The starting design is an antibody Fv that sits against strands and loops of the PRC barrel domain of ribosome maturation factor RimM from Prochlorococcus marinus.

Target: EGEFHLLDLVGLEARLQAEGPAIGHVIDLTTAGNDLLEIELLTGRRVLVPFVEAIVPEVQLNQGWLRLTPPPGL

Starting design: VH: QVQLVQSGAEVKKPGASVKVSCKASGYSFIDSYFHWVRQAPGQGLEWMGKILIEKNIIKYAPRLQDRVTMTRDTSTSTVYMELSSLRSEDTAVYYCARQEWDEPDKEYWGQGTTVTVSS VL: DVVMTQSPLSLPVTLGQPASISCKSSQSLQEIFGVSNLNWFQQRPGQSPRRLIYEVSKRDSGVPDRFSGSGSGTDFTLKISRVEAEDVGVYYCMQLNQLPGTFGQGTRLEIK

This is the structural model for those sequences.
């Protein structure tokens, strides 16, 4: 996908469906080597997901969310 | 020992605001997130919102979002919940709860703050 | 909002006997990264709530092993294998699988 600035991403809701509820929020982006989003789930767990189109197919900065399609078992 | 100490009871008139504090002791405040939960007399529990301290990420219950504000002060290890435009149905005990992201099996609760809104 | 419905609302139990509390959600609490965010709380008379169970079946630190949680989808259960006098109080299920978090209406457990 296009380039995104860290400050634009922190605080976005993470959703599984575009019109669904938040499952968590972006708290960081690690850019050394491979780009990884750090997401805090509503449980307080933190997960790292690859910031690639296959895992994060949609980012809606103006609406304040992004959509995840995490691989099975993740 | 981890403790959450909340501010004292308040009596307010309709239309006023109340700001409840929740002071944390013990481990790192910055690694914590807090929930606010209230309980009207004789009723069950209602989730009001959460705040992630490190990144100041705050989410409110939609029913309250126009009237509730949550803030934090890292220099005093204190979180605040302010509820404006008070109504008699806001009479409740207000609790803060704290969890650290890397200790999912531990959750700490304040003693509760009674807010009474007299009509 | 996800509505959480508990049954029974009043649960008299003889000391030493098992107790079981049901919690049903109005929507499936789908596993997100392998977990459903379904929690159980205990509130003893005059005290703040205390979390007993998180992520359906995991006990909080310091919670006795006589407490167990189970379930999936829309149907969840808290069990107490042998009720003790200190177990008197109100029990709530709560989901934070999606915002806003919501609690069940509570189950009052009494010794009789």
């Amino acid at each position: 996908e296009g380039e995104f600035h860290l400050l634009d991403l922190v605080g976005l809701e993470a959703r599984l469906q575009a019109e669904g509820p938040a499952i968590g929020h972006v708290i960081d982006l690690t850019t050394a080597g491979n780009d990884l989003l750090e997401i805090e789930l509503l449980t307080g767990r933190r997960v790292l997901v690859p910031f690639v189109e296959a895992i994060v197919p949609e980012v809606q900065l103006n609406q304040g969310w992004l959509r995840l399609t995490p691989p099975p078992g993740l | 020992q981890v403790q959450l100490v909340q501010s004292g009871a308040e009596v307010k008139k309709p239309g006023a605001s109340v700001k409840v504090s929740c002071k944390a002791s013990g481990y790192s405040f910055i690694d914590s997130y807090f929930h606010w939960v209230r309980q009207a007399p004789g009723q069950g529990l209602e989730w009001m919102g959460k705040i992630l301290i490190e990144k100041n990420i705050i989410k409110y219950a939609p029913r309250l979002q126009d009237r509730v504000t949550m803030t934090r002060d890292t220099s005093t290890s204190t979180v605040y919940m302010e509820l404006s435009s008070l109504r008699s149905e806001d009479t409740a005990v207000y609790y803060c709860a704290r969890q650290e992201w890397d200790e999912p099996d531990k959750e700490y609760w304040g003693q509760g703050t009674t807010v009474t809104v007299s009509s | 909002d996800v509505v959480m419905t508990q049954s029974p609302l009043s649960l008299p139990v003889t000391l030493g006997q098992p107790a079981s509390i049901s919690c049903k959600s109005s929507q499936s609490l789908q596993e997100i990264f392998g977990v459903s965010n379904l929690n159980w709380f205990q509130q003893r008379p005059g005290q703040s709530p205390r979390r007993l169970i998180y992520e359906v079946s995991k006990r909080d630190s310091g919670v006795p092993d006589r407490f167990s949680g189970s379930g999936s989808g829309t149907d969840f259960t808290l069990k107490i294998s042998r009720v003790e006098a200190e177990d008197v109080g109100v029990y709530y299920c709560m989901q934070l699988n999606q915002l806003p978090g919501t609690f069940g209406q509570g189950t009052r457990l009494e010794i009789k």

All structures and outcomes here are computed predictions, untested by experiment. Numbering is sequential along each chain. Binder residues carry VH or VL, and unprefixed residues belong to the target.

VH covers the strand surface around His25, Ile27, Glu40 and Arg46. VL Phe33 lies on a hydrophobic patch including Val47, Val49 and Pro70, and both chains meet the turn around Thr43. Each variant is compared with the parent sequence, the best design so far.

Problem: VH Ile57 rests on Gly11, His25 and Ile27. Is I57R harmful or helpful to the complex?

Solution: Harmful, in the prediction. No reliable pose emerges, but a long, charged side chain probably suits this patch less than compact isoleucine.

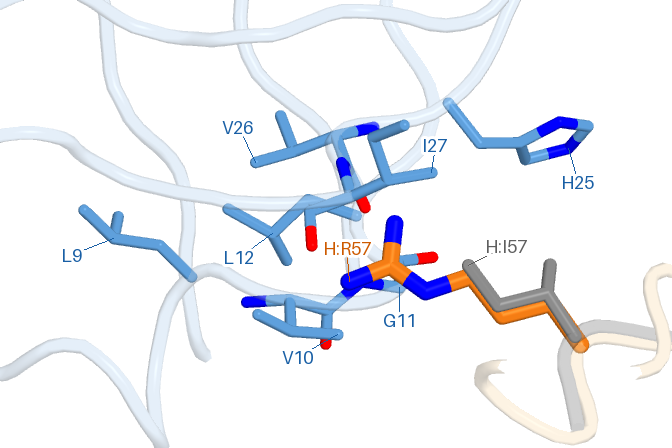
VH I57R overlaid on the parent pose near Gly11, His25 and Ile27, with the old side chain gray, the new one orange and target residues blue. Here and below, any dashes link polar atoms that lie close in one sampled model; the discussion ignores those that don't recur across predictions.

Problem: VL Asn37 lies against Thr43. Does the N37K variant still hold onto the target as well?

Solution: No, it is predicted to hold on less well, and its placement is uncertain. Lysine may be too long for the space beside the turn.

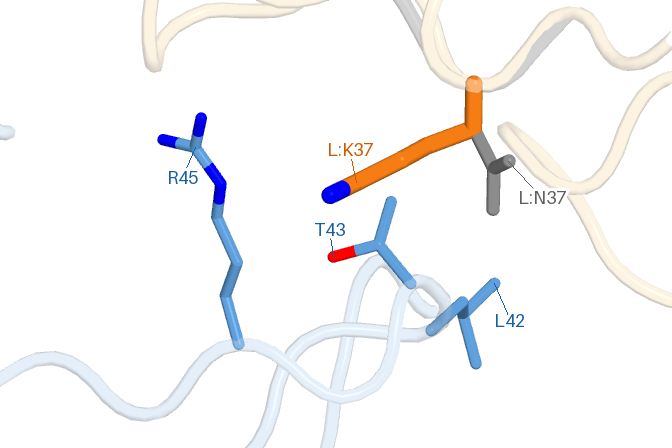
VL N37K on the parent pose, near Leu42, Thr43 and Arg45.

Problem: VL Gln98 touches Pro21. How does Q98Y affect recognition of the target?

Solution: Predicted recognition suffers. Aromatic rings often stack well on proline, and without a dependable pose the loss is unexplained.

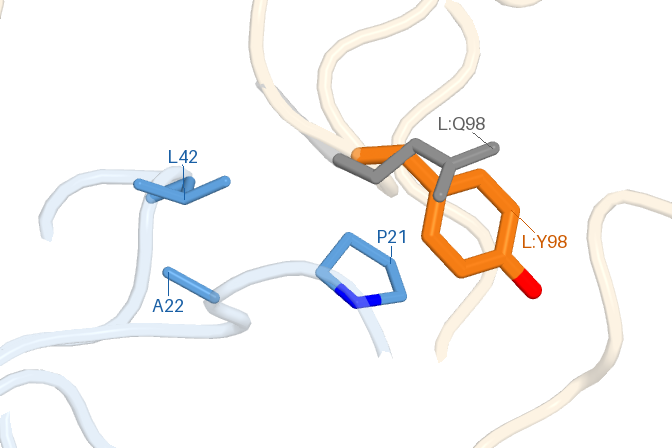
VL Q98Y on the parent pose, near Pro21 and Ala22.

Problem: VL Leu96 only grazes Leu42. Claim: L96F and the parent sequence bind about equally. True or false?

Solution: False; the variant is predicted to bind worse. Its contacts are unresolved, though the rigid ring may need more room than leucine.

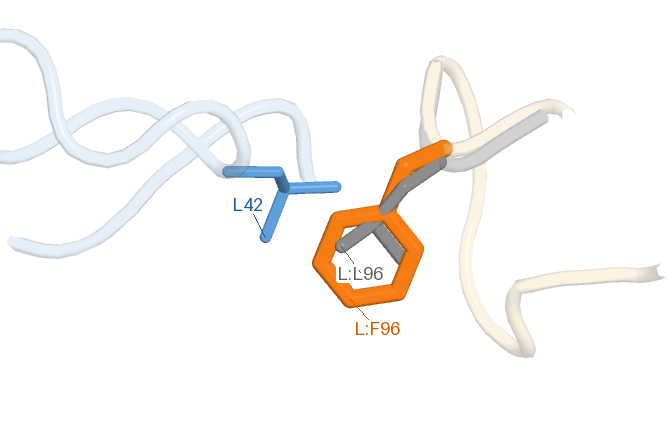
VL L96F on the parent pose, beside Leu42.

Problem: VH Trp101 lies against Arg46. How does W101K fare against the target?

Solution: It fares worse in the model, with no trustworthy placement. The likely cause is trading an aromatic face that suits arginine for a charge that repels it.

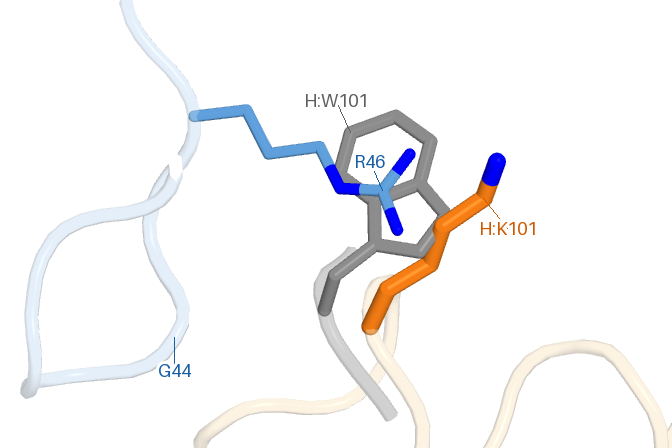
VH W101K with Gly44 and Arg46.

Problem: Consider I57P, at the VH isoleucine covering Gly11, His25 and Ile27. Does it raise, lower or preserve binding?

Solution: It lowers predicted binding and leaves the pose in doubt. Proline may distort the backbone while covering less of the patch.

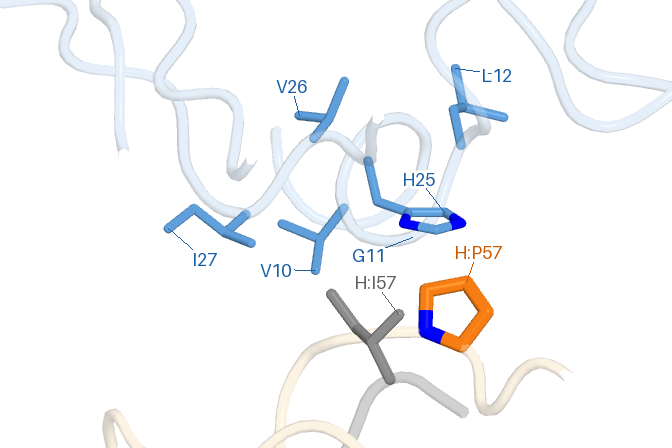
VH I57P on the parent pose, near Gly11, His25 and Ile27.

Problem: N37R replaces the VL asparagine touching Thr43. Is it harmful or helpful?

Solution: Harmful, by prediction, with no clear docking arrangement. As with lysine, crowding is plausible, and nearby Arg45 may repel the added charge.

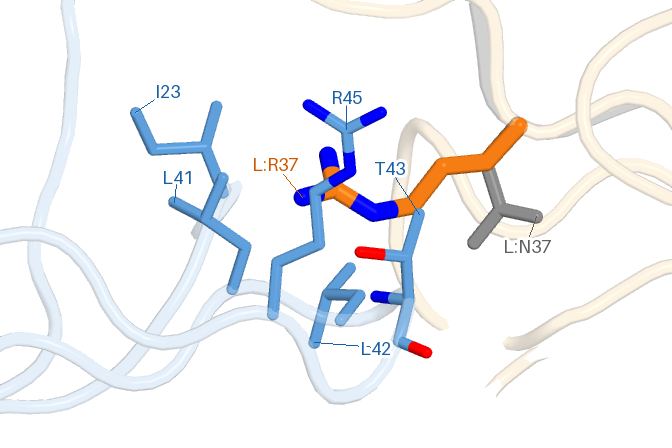
VL N37R on the parent pose, near Leu41, Thr43 and Arg45.

Problem: VL Leu99 leans on Leu42. Does L99A hold onto the target as well as before?

Solution: Yes, and the model has it holding better, so it becomes the parent sequence. The backbone of VL Ala99 hydrogen-bonds to that of Ala22. VH Lys50 gains a salt bridge to Glu40 and a hydrogen bond to the Leu42 backbone, while VH Tyr33 settles against Thr43. Less bulk probably lets both chains approach more closely.

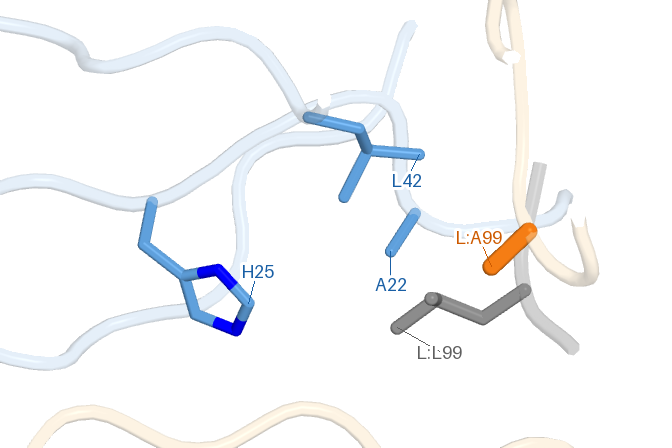
VL L99A with Ala22, His25 and Leu42.

Problem: VH Lys50 now pairs with Glu40 and contacts Leu42. What does K50R do to recognition?

Solution: Predicted recognition looks essentially the same, and lysine stays. Arginine gives up the salt bridge but hydrogen-bonds to His25 and the backbones of Leu41 and Leu42. Elsewhere, a hydrogen bond to the Ile27 backbone appears and some packing is lost, so the changes seem to cancel.

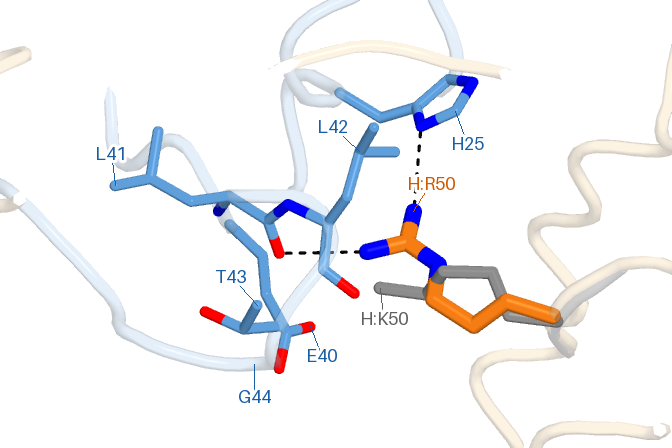
VH K50R with His25, Glu40, Leu41 and Leu42.

Problem: VL Asn37 now hydrogen-bonds to Thr43 as well as touching it. Claim: N37G leaves binding about equal. True or false?

Solution: False; the variant is predicted to bind better and is carried forward. Glycine hardly reaches Thr43, but VL Val35 takes over from VL Phe33 against Leu41, and VH Lys55 hydrogen-bonds to the Ile27 backbone. Room for the turn appears to matter more than the lost bond.

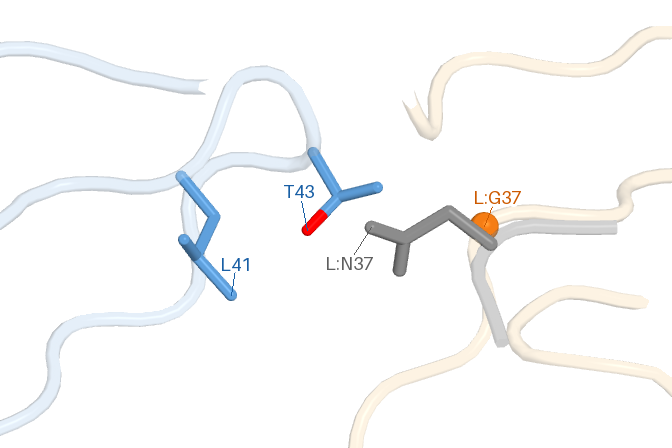
VL N37G with Leu41 and Thr43.

Problem: VL Phe33 spans Val47, Val49, Leu68 and Pro70. How does F33V fare beside the parent sequence?

Solution: About equally in the prediction, so phenylalanine remains. Valine keeps only Val47, while VL Ile32 gains Leu41 and loses Leu16. These contacts do not explain why the smaller footprint is tolerated.

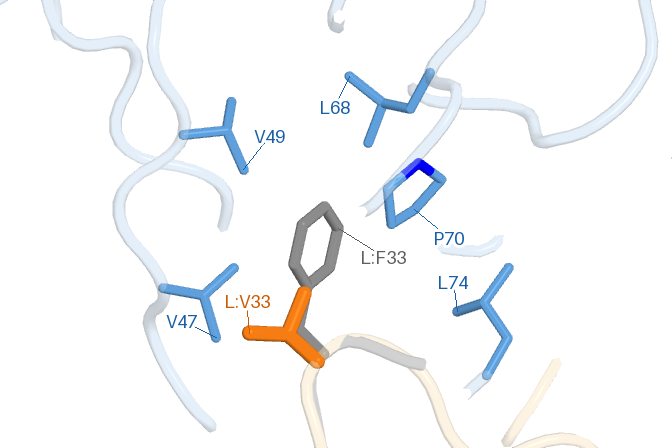
VL F33V with Val47, Val49, Leu68 and Pro70.

Problem: VH Leu52 sits against Glu40. Does L52N raise, lower or preserve binding?

Solution: It raises computed binding and joins the parent sequence. Asparagine hydrogen-bonds to Glu40, and an amide is probably a better neighbour for that carboxylate than a hydrocarbon. VH Lys55 gains packing on Ile27, and VH Lys50 trades its hydrogen bond to Leu42 for packing.

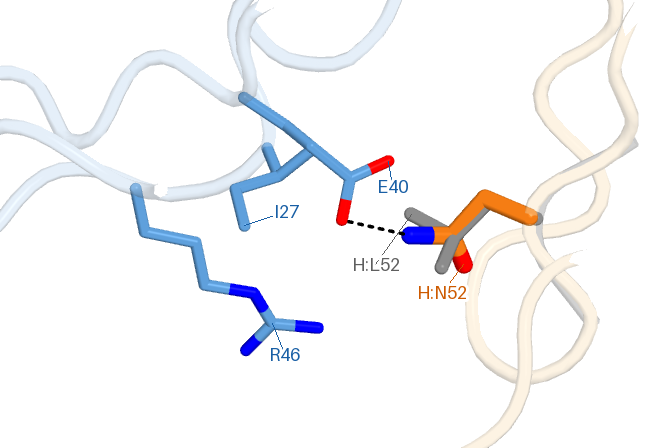
VH L52N with Ile27, Glu40 and Arg46.

Problem: VH Ile57 still covers Gly11, His25 and Ile27. Is I57R harmful or helpful in this parent sequence?

Solution: It is again predicted to be harmful. Arginine keeps Gly11 and His25 but loses Ile27, while VH Tyr33 leaves Thr43 to hydrogen-bond with Glu40 and Arg46. The new bonds apparently do not repay the lost contacts.

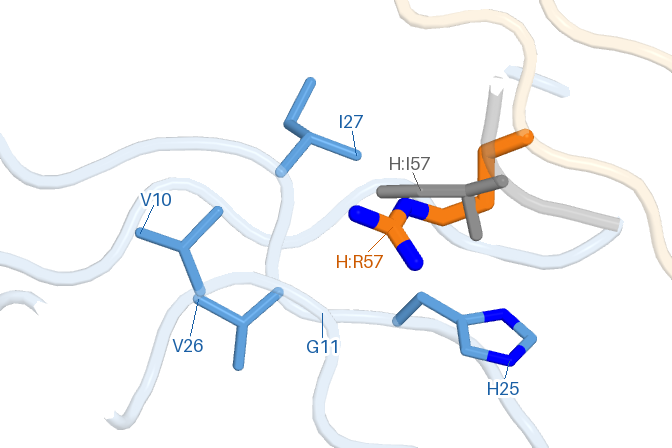
VH I57R with Gly11, His25 and Ile27.

Problem: VH Tyr33 lies on Thr43 and Gly44 and hydrogen-bonds to the Thr43 backbone. Does Y33A hold on as well?

Solution: Yes, and even better by prediction, so the substitution is kept. Alanine merely brushes Glu40 and Gly44, and VH Lys50 loses a bond to the Leu41 backbone. However, VH His35 hydrogen-bonds to the Leu42 backbone, VH Asn52 presses against Glu40, and VH Pro104 meets Arg45. Removing the ring may let the turn sit deeper.

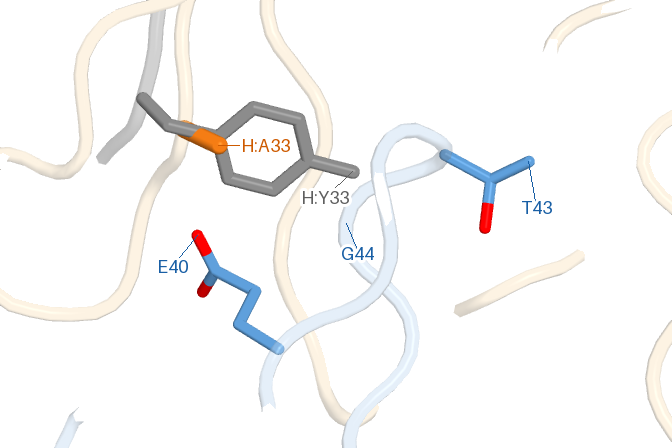
VH Y33A with Glu40, Thr43 and Gly44.

Problem: VL Gly37 has only a glancing contact with Thr43. How does G37I affect recognition?

Solution: Predicted recognition suffers severely, and no convincing pose remains. The branched side chain probably blocks the turn, consistent with glycine outranking every larger residue tried here.

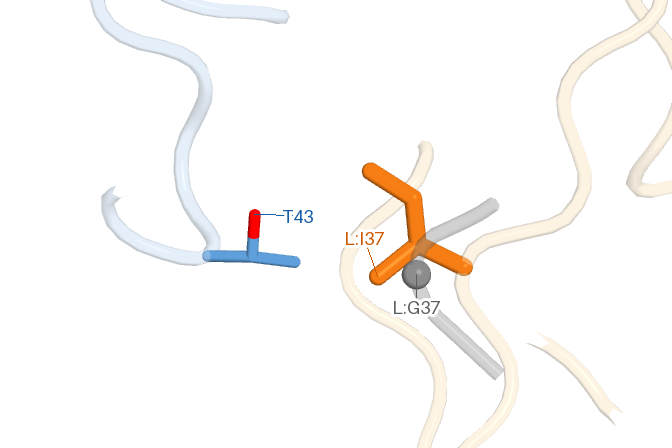
VL G37I on the parent pose, beside Thr43.

Problem: VH Gln99 skims Thr43 and Gly44. Claim: Q99H and the parent sequence bind about equally. True or false?

Solution: True, as modelled, and glutamine stays. Histidine rests on Gly44, but VH His35 loses its bond to the Leu42 backbone, plausibly an even exchange.

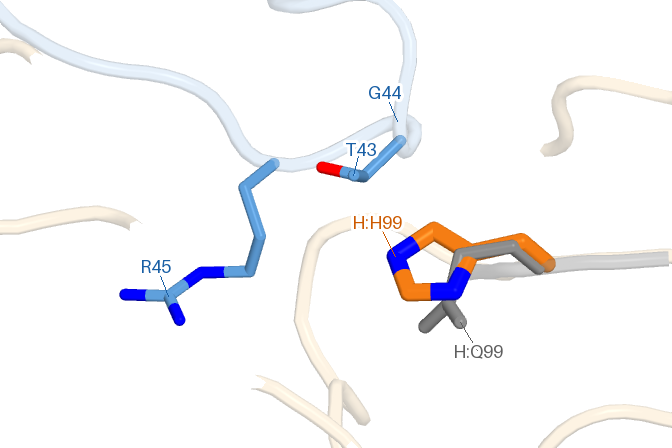
VH Q99H with Thr43, Gly44 and Arg45.

The best design combines VH Y33A and L52N with VL N37G and L99A. It ranks far above the start, and its interface is predicted with confidence.

Best design: VH: QVQLVQSGAEVKKPGASVKVSCKASGYSFIDSAFHWVRQAPGQGLEWMGKINIEKNIIKYAPRLQDRVTMTRDTSTSTVYMELSSLRSEDTAVYYCARQEWDEPDKEYWGQGTTVTVSS VL: DVVMTQSPLSLPVTLGQPASISCKSSQSLQEIFGVSGLNWFQQRPGQSPRRLIYEVSKRDSGVPDRFSGSGSGTDFTLKISRVEAEDVGVYYCMQLNQAPGTFGQGTRLEIK

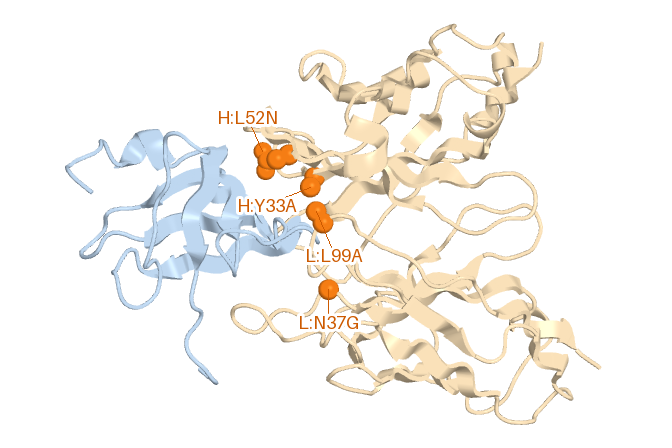
The final complex, with the target pale blue, the binder pale orange and side chains that differ from the start as orange spheres.

The predictions favor room around Leu42, Thr43 and Gly44: alanine at VH 33 and VL 99, and glycine at VL 37. With these in place, VH His35 and VL Ala99 hydrogen-bond to the target's backbone, and VL Leu96 fits against the turn. They also favor polar partners for Glu40, with asparagine at VH 52 and lysine at VH 50, where arginine does as well through other bonds.

Around this centre, the models favor compact, hydrophobic VH Ile57 against Ile27 and aromatic VH Trp101 against Arg46, and they accept phenylalanine or valine at VL 33. Salt bridges from VH Lys55 to Asp28, VH Lys59 to Glu13 and VL Glu55 to Arg45 are present, though no variant tests them. The predictions argue against bulk at VL 37, arginine or proline at VH 57, lysine at VH 101, phenylalanine at VL 96 and tyrosine at VL 98.